User: The target is a bacterial HTH cro/C1-type domain-containing protein: MKNSIKVERARHDLTQEALAERLGVSRQTINSMEKGKYVPSTVLALKLADVFGVGVEALFALEESDWQKG

The starting binder is an antibody Fv: VH: EVQLVQSGAEVKKPGASVKVSCKASGYTFTDYGMHWVRQAPGQGLEWIGGIYLNADITKYRQKFQGRVTMTADTSTSTVYMELSSLRSEDTAVYYCARSLGLPTPSSSVADFGVWGQGTLVTVSS VL: DVQVTQSPSSLSASVGDRVTITCRSSQSLYSRFLGNELSWYLHKPGKAPQLLIYEASNRASGVPDRFSGSGSGTDFTLTISSLQPEDFATYYCMQYYDWPYTFGQGTKVEIK

Folding the sequences together gives this model.
């Protein structure tokens, strides 16, 4: 799954720490999501979209590998 | 103490390039973005773009796209802005400013809105 | 692009006067958890701009309490409750809701 968290965070002039605090998660969780090493829960994904004022589909996109059985 | 110190004034001819430096101290350089803002004589403030070190992103206002390049040297905590194909209307004072962030509950308000002293760039024939 | 428009362009006032400057955005600058992404700056000739207010209403460190910001969404106000001689300057609002970041046209405050 691709995400635009890093781009949206830069657009709003936020540090990783500031975004983490607003979401109630660690900075390391933000960093892992930005690097694609952590796929957020539905609730966390919706919170991120709400924080940035965008639709969830603007923030996250499926990749071909997401449809394949692992 | 957070400080941004810019390089000195420049006089250039039309068609030349200028590279302005902004050396940062007093904070973790890679945690914040750096913005460039200019003011031409008798005009308001204009955002040129920003380099977001904490996101590895550089963004330029469209009117400068293709003429401006922002880079950073983390070993010297220095950001550079290079503006090419200079015109007389590029005559301005150029400022670097540190990115605004949100305060955290466990720390004092970060030093938001720290600006460099400005660099006058004069473009004349 | 998100545009912000200041009013008035200039004003003259006496020391001790209450001064109000408005900034209107072409779209809402509000988000639920980020607040209003608007800042106010003071700029004097020959000096760097100075941040006065961030997130529409929060005073930056070291800014006197005679400066206050208010408003939400599209309409914002900077108020100087009792103008001092050092407050002679041009004031700018800036939105940082979306790229490109944009400043208002400026409001020049002259002290008689």
């Amino acid at each position: 799954m691709k995400n635009s968290i890093k781009v949206e965070r830069a657009r709003h002039d936020l540090t990783q720490e500031a975004l983490a605090e607003r979401l109630g998660v660690s900075r390391q969780t933000i960093n892992s999501m930005e690097k694609g090493k952590y796929v957020p829960s539905t609730v966390l994904a919706l919170k991120l979209a709400d924080v940035f004022g965008v639709g969830v589909e603007a923030l996250f996109a499926l990749e071909e590998s997401d449809w394949q059985k692992g | 103490e957070v400080q941004l110190v810019q390089s000195g004034a420049e006089v250039k001819k039309p068609g030349a390039s200028v590279k302005v430096s902004c050396k940062a101290s007093g904070y973790t350089f890679t945690d914040y973005g750096m913005h460039w803002v200019r003011q031409a004589p008798g005009q308001g403030l204009e955002w040129i773009g920003g380099i977001y070190l904490n996101a590895d992103i550089t963004k330029y206002r469209q009117k400068f796209q293709g003429r401006v390049t922002m880079t950073a040297d983390t070993s010297t905590s220095t950001v550079y802005m290079e503006l090419s194909s200079l015109r007389s209307e590029d005559t301005a004072v150029y400022y670097c400013a540190r990115s605004l962030g949100l305060p955290t509950p466990s720390s004092s308000v970060a030093d938001f809105g720290v600006w460099g002293q400005g660099t006058l760039v004069t473009v004349s024939s | 692009d998100v545009q912000v428009t200041q009013s008035p362009s200039s004003l003259s006032a006496s020391v001790g006067d209450r001064v109000t400057i408005t900034c209107r955005s072409s779209q809402s600058l509000y988000s639920r958890f980020l607040g209003n992404e608007l800042s106010w700056y003071l700029h004097k000739p020959g000096k760097a701009p100075q941040l006065l207010i961030y997130e529409a209403s929060n005073r930056a460190s070291g800014v006197p309490d005679r400066f206050s910001g208010s408003g939400s969404g599209t309409d914002f106000t900077l108020t100087i409750s009792s103008l001092q001689p050092e407050d002679f300057a041009t004031y700018y609002c800036m939105q940082y809701y979306d790229w490109p970041y944009t400043f208002g046209q400026g409001t020049k405050v002259e002290i008689k």

Where do they meet?

Advisor: On a mostly helical target surface spanning K6 to R22, including the D13–T15 loop, plus a patch around D50 and V51. Antibody residues carry HC or LC for heavy or light chain, and unprefixed residues are the target's. Numbering is sequential along each chain. The structures and binding effects described here, however plausible, are computed rather than measured.

User: LC W99 in CDR-L3 lies against V7, A10 and R11. What does LC W99E do?

Advisor: It is predicted to destabilize the complex, and no reliable pose emerges. Glutamate probably cannot replace a broad ring on this largely nonpolar patch, even with R11 nearby.

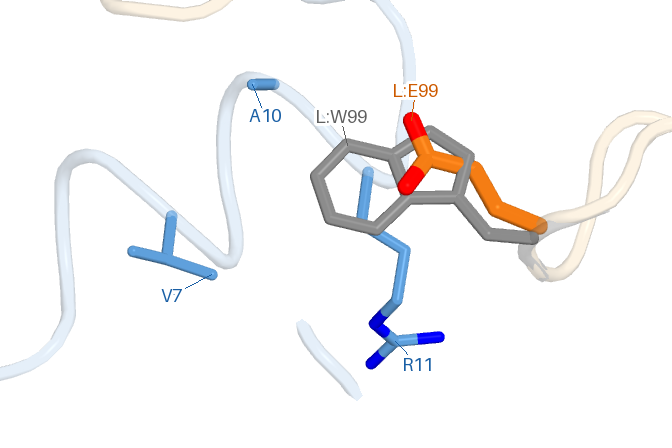
LC W99E overlaid on the earlier pose near V7, A10 and R11, with the old side chain gray, the new orange and target residues blue. These views use one predicted model apiece and draw its polar contacts as dashes; the text follows the consensus of the predictions, so the two can differ.

User: HC L102 in CDR-H3 rests on R22. How does HC L102W fare?

Advisor: It underperforms in silico. Its placement is uncertain, but tryptophan may be too bulky here.

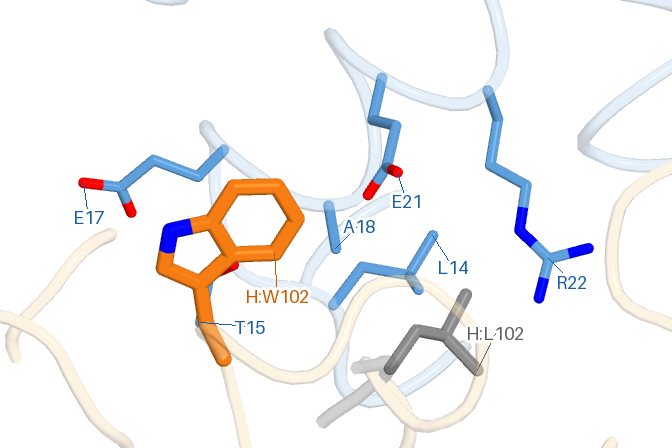
HC L102W overlaid on the earlier pose near A18, E21 and R22.

User: LC Y97 only grazes R11 and H12. What about LC Y97H?

Advisor: The predicted effect is neutral, so the start remains the incumbent, the best design so far. Histidine grazes the same residues, suggesting that neither ring contributes much.

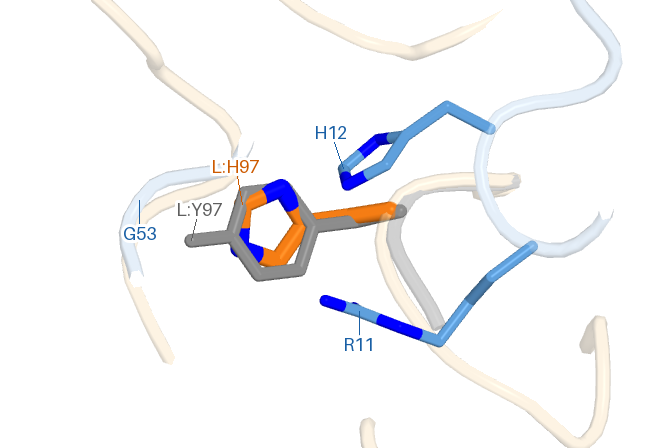
LC Y97H beside R11 and H12.

User: What if HC L102I, LC E37D and LC Y101N come together? The leucine contacts R22, the glutamate hydrogen-bonds to H12, and the tyrosine to the backbone of A10 and R11.

Advisor: The trio is computed to be unfavorable, with no dependable pose. The shorter LC side chains may fall short of their partners, though no single mutation can be blamed.

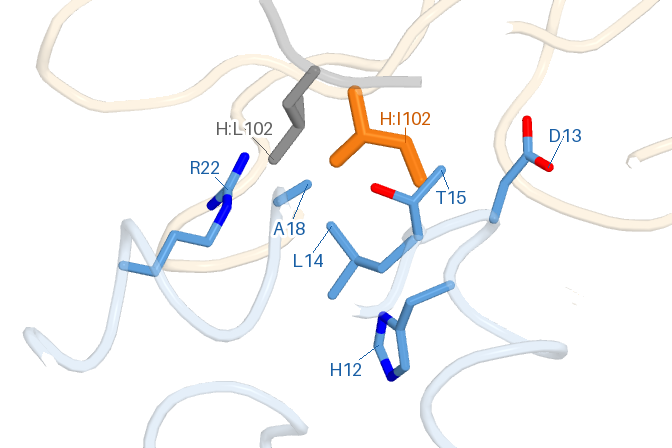
HC L102I near L14, A18 and R22.

User: Next come HC L100V, HC P105K and LC E37Y. The originals respectively make a backbone hydrogen bond to D13, rest on E21 and bond to H12.

Advisor: Predicted binding is about level, so none is kept. HC V100 loses steady contact, HC K105 skims E21, and LC Y37 lies against H12 while bonding to the V51 backbone. H12 also gains a bond from the LC Y97 backbone but loses LC L34. Gains and losses may cancel.

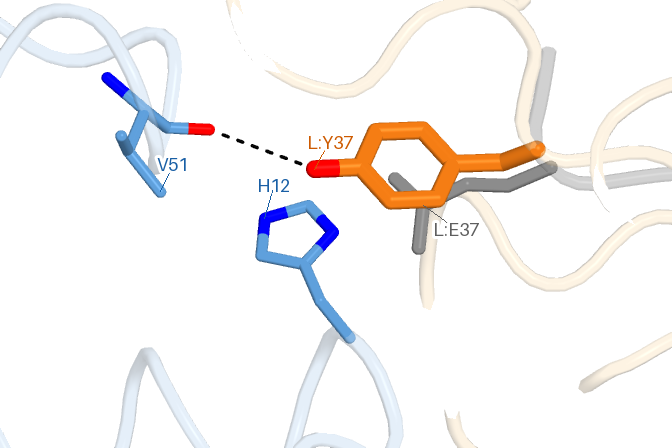
LC E37Y with H12 and V51.

User: HC A55 in CDR-H2 sits at the fringe of K6, R9 and A10. What happens with HC A55L?

Advisor: It is predicted to impair binding and leaves the pose unresolved. There may be room only for a small residue.

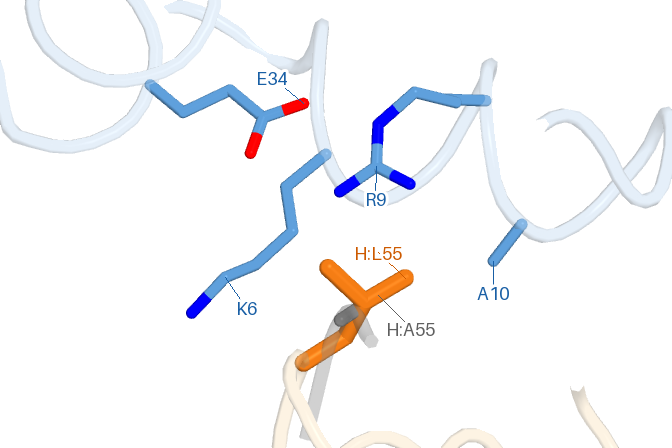
HC A55L near K6, R9 and A10.

User: LC Y96 brushes R11 and H12. And LC Y96R?

Advisor: It matches the incumbent in silico and is not adopted. Arginine adds only a glancing contact with D13, apparently without forming a useful charge pair.

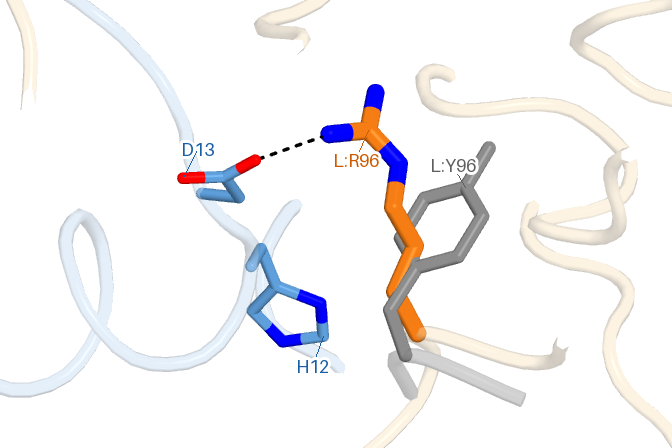
LC Y96R beside H12 and D13.

User: Consider HC A55W, HC P105R and LC D98T. The alanine borders K6, R9 and A10, the proline meets E21, and the aspartate forms a salt bridge with R11.

Advisor: The predicted effect is negative, and the new contacts cannot be trusted. Threonine cannot keep the salt bridge and tryptophan may crowd the helix, but the trial does not separate the causes.

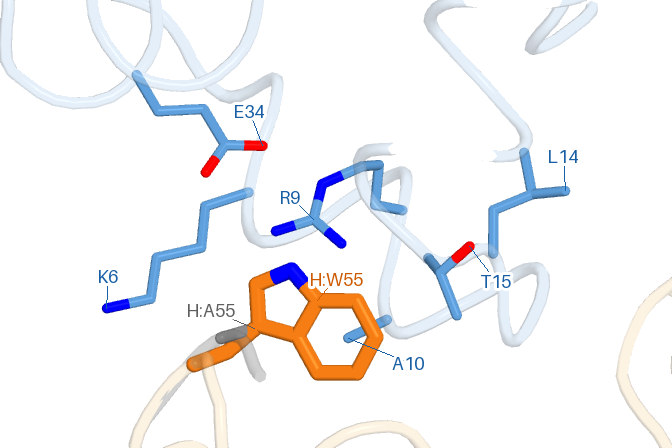
HC A55W near K6, R9 and A10.

User: What about HC N54D, HC L102S and LC E37K? The asparagine's backbone bonds to R9, the leucine leans on R22, and the glutamate bonds to H12.

Advisor: This set is predicted to stabilize the complex and becomes the incumbent. HC D54 forms a salt bridge with R9, while HC S102 and LC K37 make only faint contacts. LC Y97 now engages H12, and LC D98 adds packing against R11. The new charge pair is a plausible cause, but the credit belongs to the set.

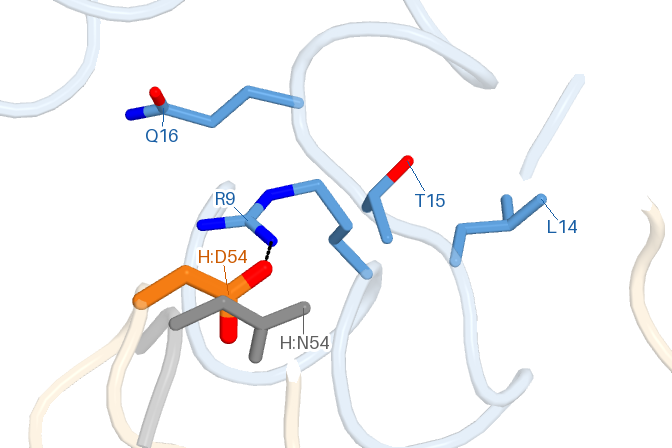
HC N54D with R9, T15 and Q16.

User: LC F33 in CDR-L1 now contacts just V51. How does LC F33L compare?

Advisor: It outperforms the incumbent in silico and is carried forward. Leucine nestles against both V51 and R22, and its backbone bonds to R22. A smaller, branched side chain may fit better between them.

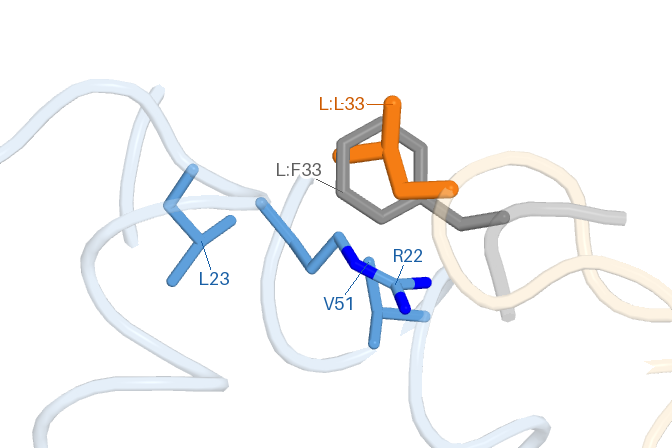
LC F33L among R22, L23 and V51.

User: LC Y101 bonds to the backbone of A10, R11 and D13, and lies against D13. What follows from LC Y101P?

Advisor: It is predicted to impair binding severely, with no credible pose. Proline lacks tyrosine's reach and hydroxyl, so it probably forfeits those bonds and may distort CDR-L3.

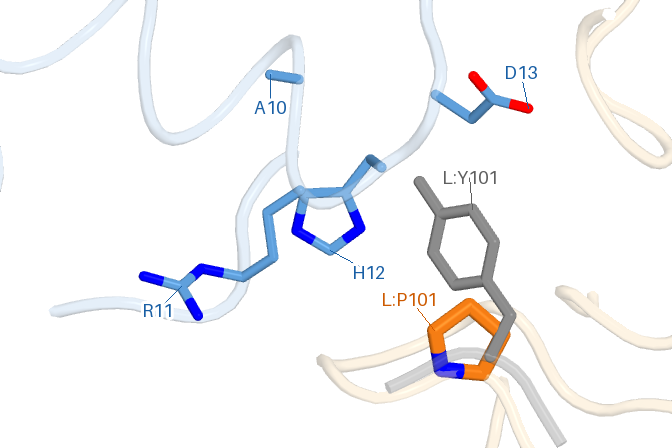
LC Y101P near A10, R11 and D13.

User: LC S31 hydrogen-bonds to the V51 backbone. What does LC S31M do?

Advisor: It is computed to be favorable and joins the incumbent. Methionine settles against H12 and F52, although HC I57 loses its packing with A10, and LC Y97 with H12. Covering these rings seems worth more than the serine's bond.

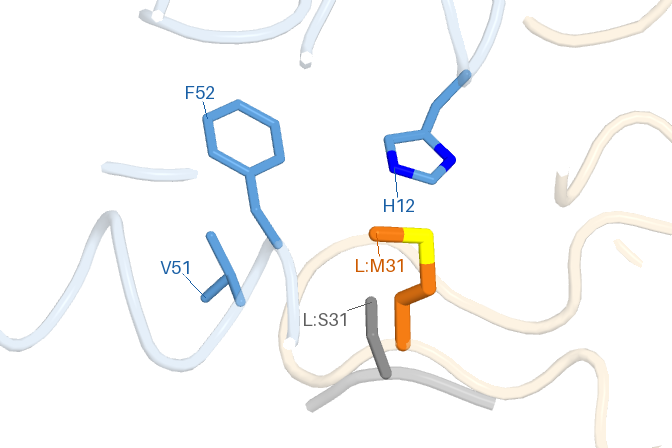
LC S31M with H12, V51 and F52.

User: Take HC D54E, LC M31G and LC K37E. The aspartate pairs with R9, the methionine covers H12 and F52, and the lysine sits near the similarly charged R22.

Advisor: The predicted effect is strongly negative, and the binding geometry is unclear. Lost methionine packing or an overlong acid at HC 54 may outweigh any relief of charge repulsion.

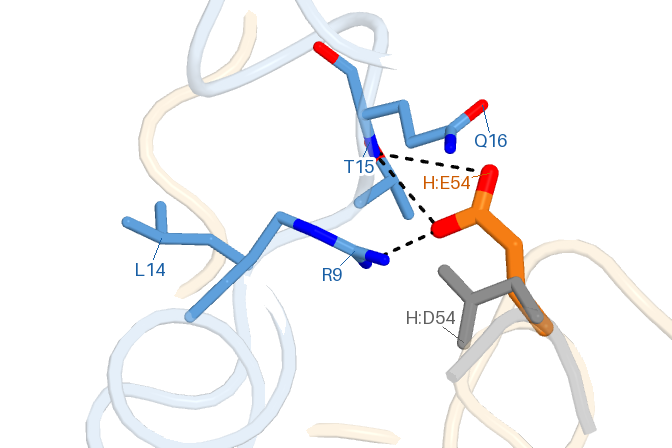
HC D54E near R9, T15 and Q16.

User: LC L33 touches V51 and bonds through its backbone to R22. What about the reversal, LC L33F?

Advisor: It underperforms in silico, so leucine stays. Phenylalanine keeps both interactions, so the contacts do not explain the preference, though a subtle difference in fit might.

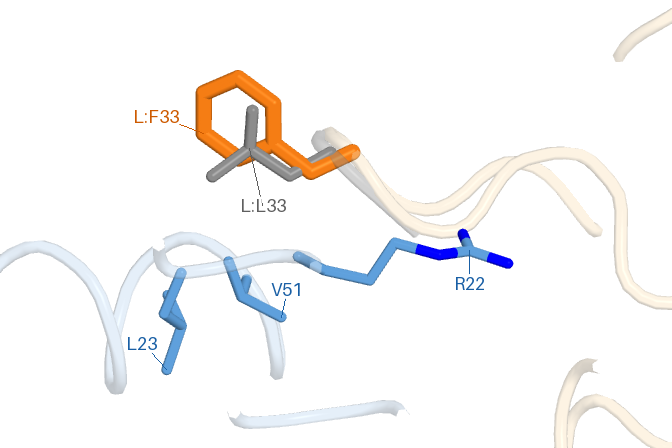
LC L33F among R22, L23 and V51.

User: Suppose LC L33F comes with HC S102P and LC M31G, where the serine skims D13 and the methionine meets H12 and F52.

Advisor: That is predicted to destabilize the complex greatly. LC F33 keeps its contacts and HC P102 reaches A18, but LC G31 holds nothing steadily. Elsewhere, new bonds form to H12 and D13 while some packing on R11 and R22 disappears. Losing methionine plausibly adds to the phenylalanine penalty, though proline may contribute.

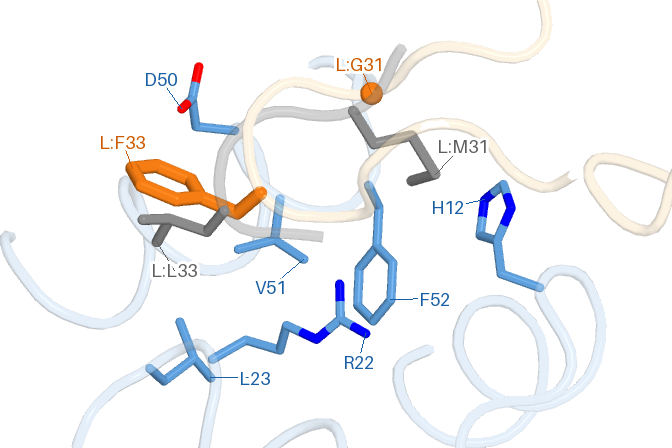
LC L33F and LC M31G near H12, R22, V51 and F52.

User: HC H35 in CDR-H1 hydrogen-bonds to D13. How does HC H35A fare?

Advisor: It is computed to be neutral, and histidine stays. Alanine loses the bond and some packing on K6 and V7 fades, but the backbones of HC G101 and HC S102 pick up D13, perhaps compensating.

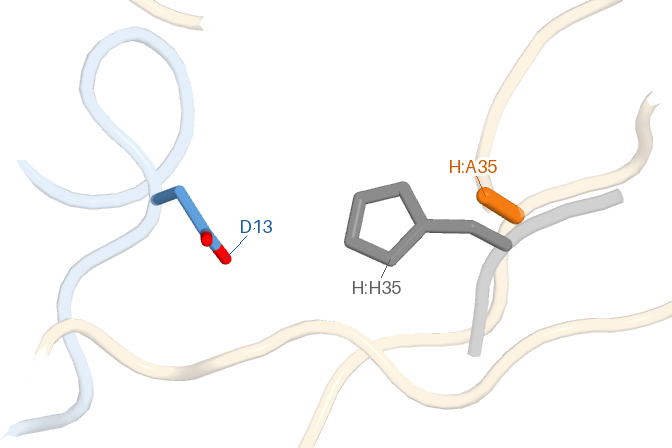
HC H35A beside D13.

User: And HC P105A, LC Y96L and LC D98Y? The proline now rests on E17, the tyrosine brushes R11 through D13, and the aspartate pairs with R11.

Advisor: The combination underperforms badly in silico, yielding no trustworthy pose. Removing the acid facing R11 is a likely cause, but it is not isolated.

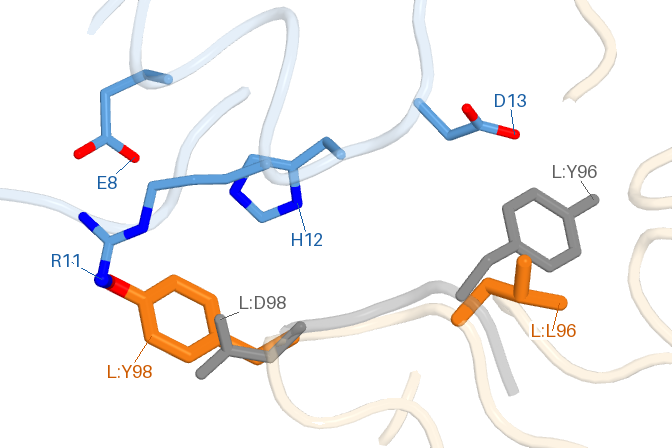
LC D98Y and LC Y96L near R11, H12 and D13.

User: LC M31 lies against H12 and F52. What does LC M31L change?

Advisor: Predicted binding is essentially unchanged, so methionine remains. Leucine keeps H12 but not F52, suggesting that hydrophobic contact with H12 is enough.

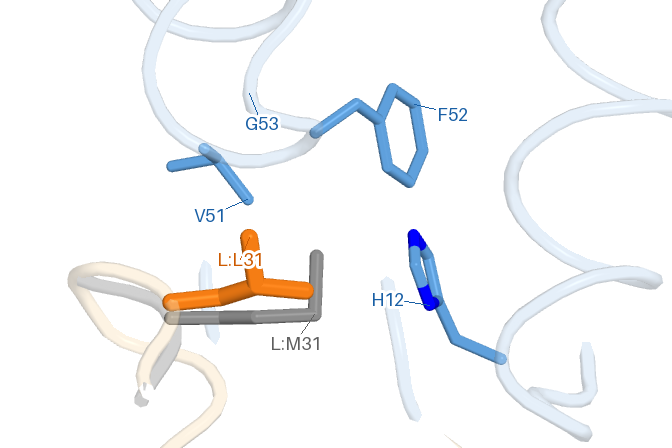
LC M31L with H12 and F52.

User: Which design is best overall?

Advisor: The one carrying HC N54D, HC L102S, LC S31M, LC F33L and LC E37K, which far outperforms the start in silico and has a confidently modelled interface: VH: EVQLVQSGAEVKKPGASVKVSCKASGYTFTDYGMHWVRQAPGQGLEWIGGIYLDADITKYRQKFQGRVTMTADTSTSTVYMELSSLRSEDTAVYYCARSLGSPTPSSSVADFGVWGQGTLVTVSS VL: DVQVTQSPSSLSASVGDRVTITCRSSQSLYMRLLGNKLSWYLHKPGKAPQLLIYEASNRASGVPDRFSGSGSGTDFTLTISSLQPEDFATYYCMQYYDWPYTFGQGTKVEIK

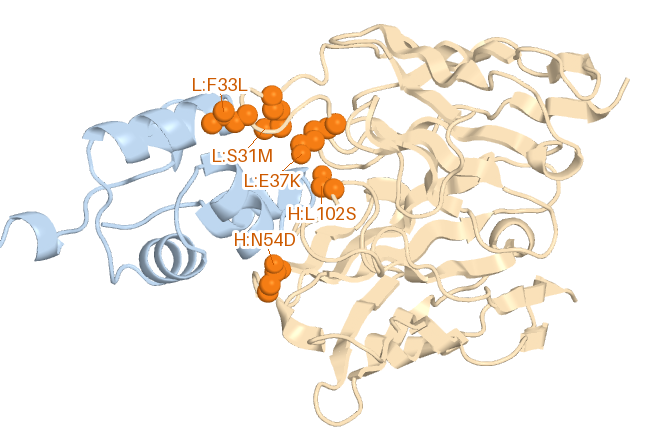
The whole final complex, with the target pale blue, the binder pale orange and side chains that differ from the start as orange spheres.

User: What does this target want from a binder?

Advisor: The predictions favor two aromatic anchors: LC W99 over V7, A10 and R11, and LC Y101 bonding to the backbone around R11. They also favor acids facing arginines, with HC D54 at R9 and LC D98 at R11, although that evidence comes from combined mutations. The salt bridges from LC E55 to R22 and LC R32 to D50 persist but are untested.

In CDR-L1, they favor nonaromatic hydrophobic side chains: methionine or leucine at LC 31 against H12, and leucine at LC 33 against V51. LC Y96, LC Y97 and HC H35 each tolerate the replacement tried.

They argue against removing either anchor, adding bulk at HC 55, or placing tryptophan at HC 102 or phenylalanine at LC 33. Less directly, they also disfavor glycine at LC 31 and losing the acid at LC 98.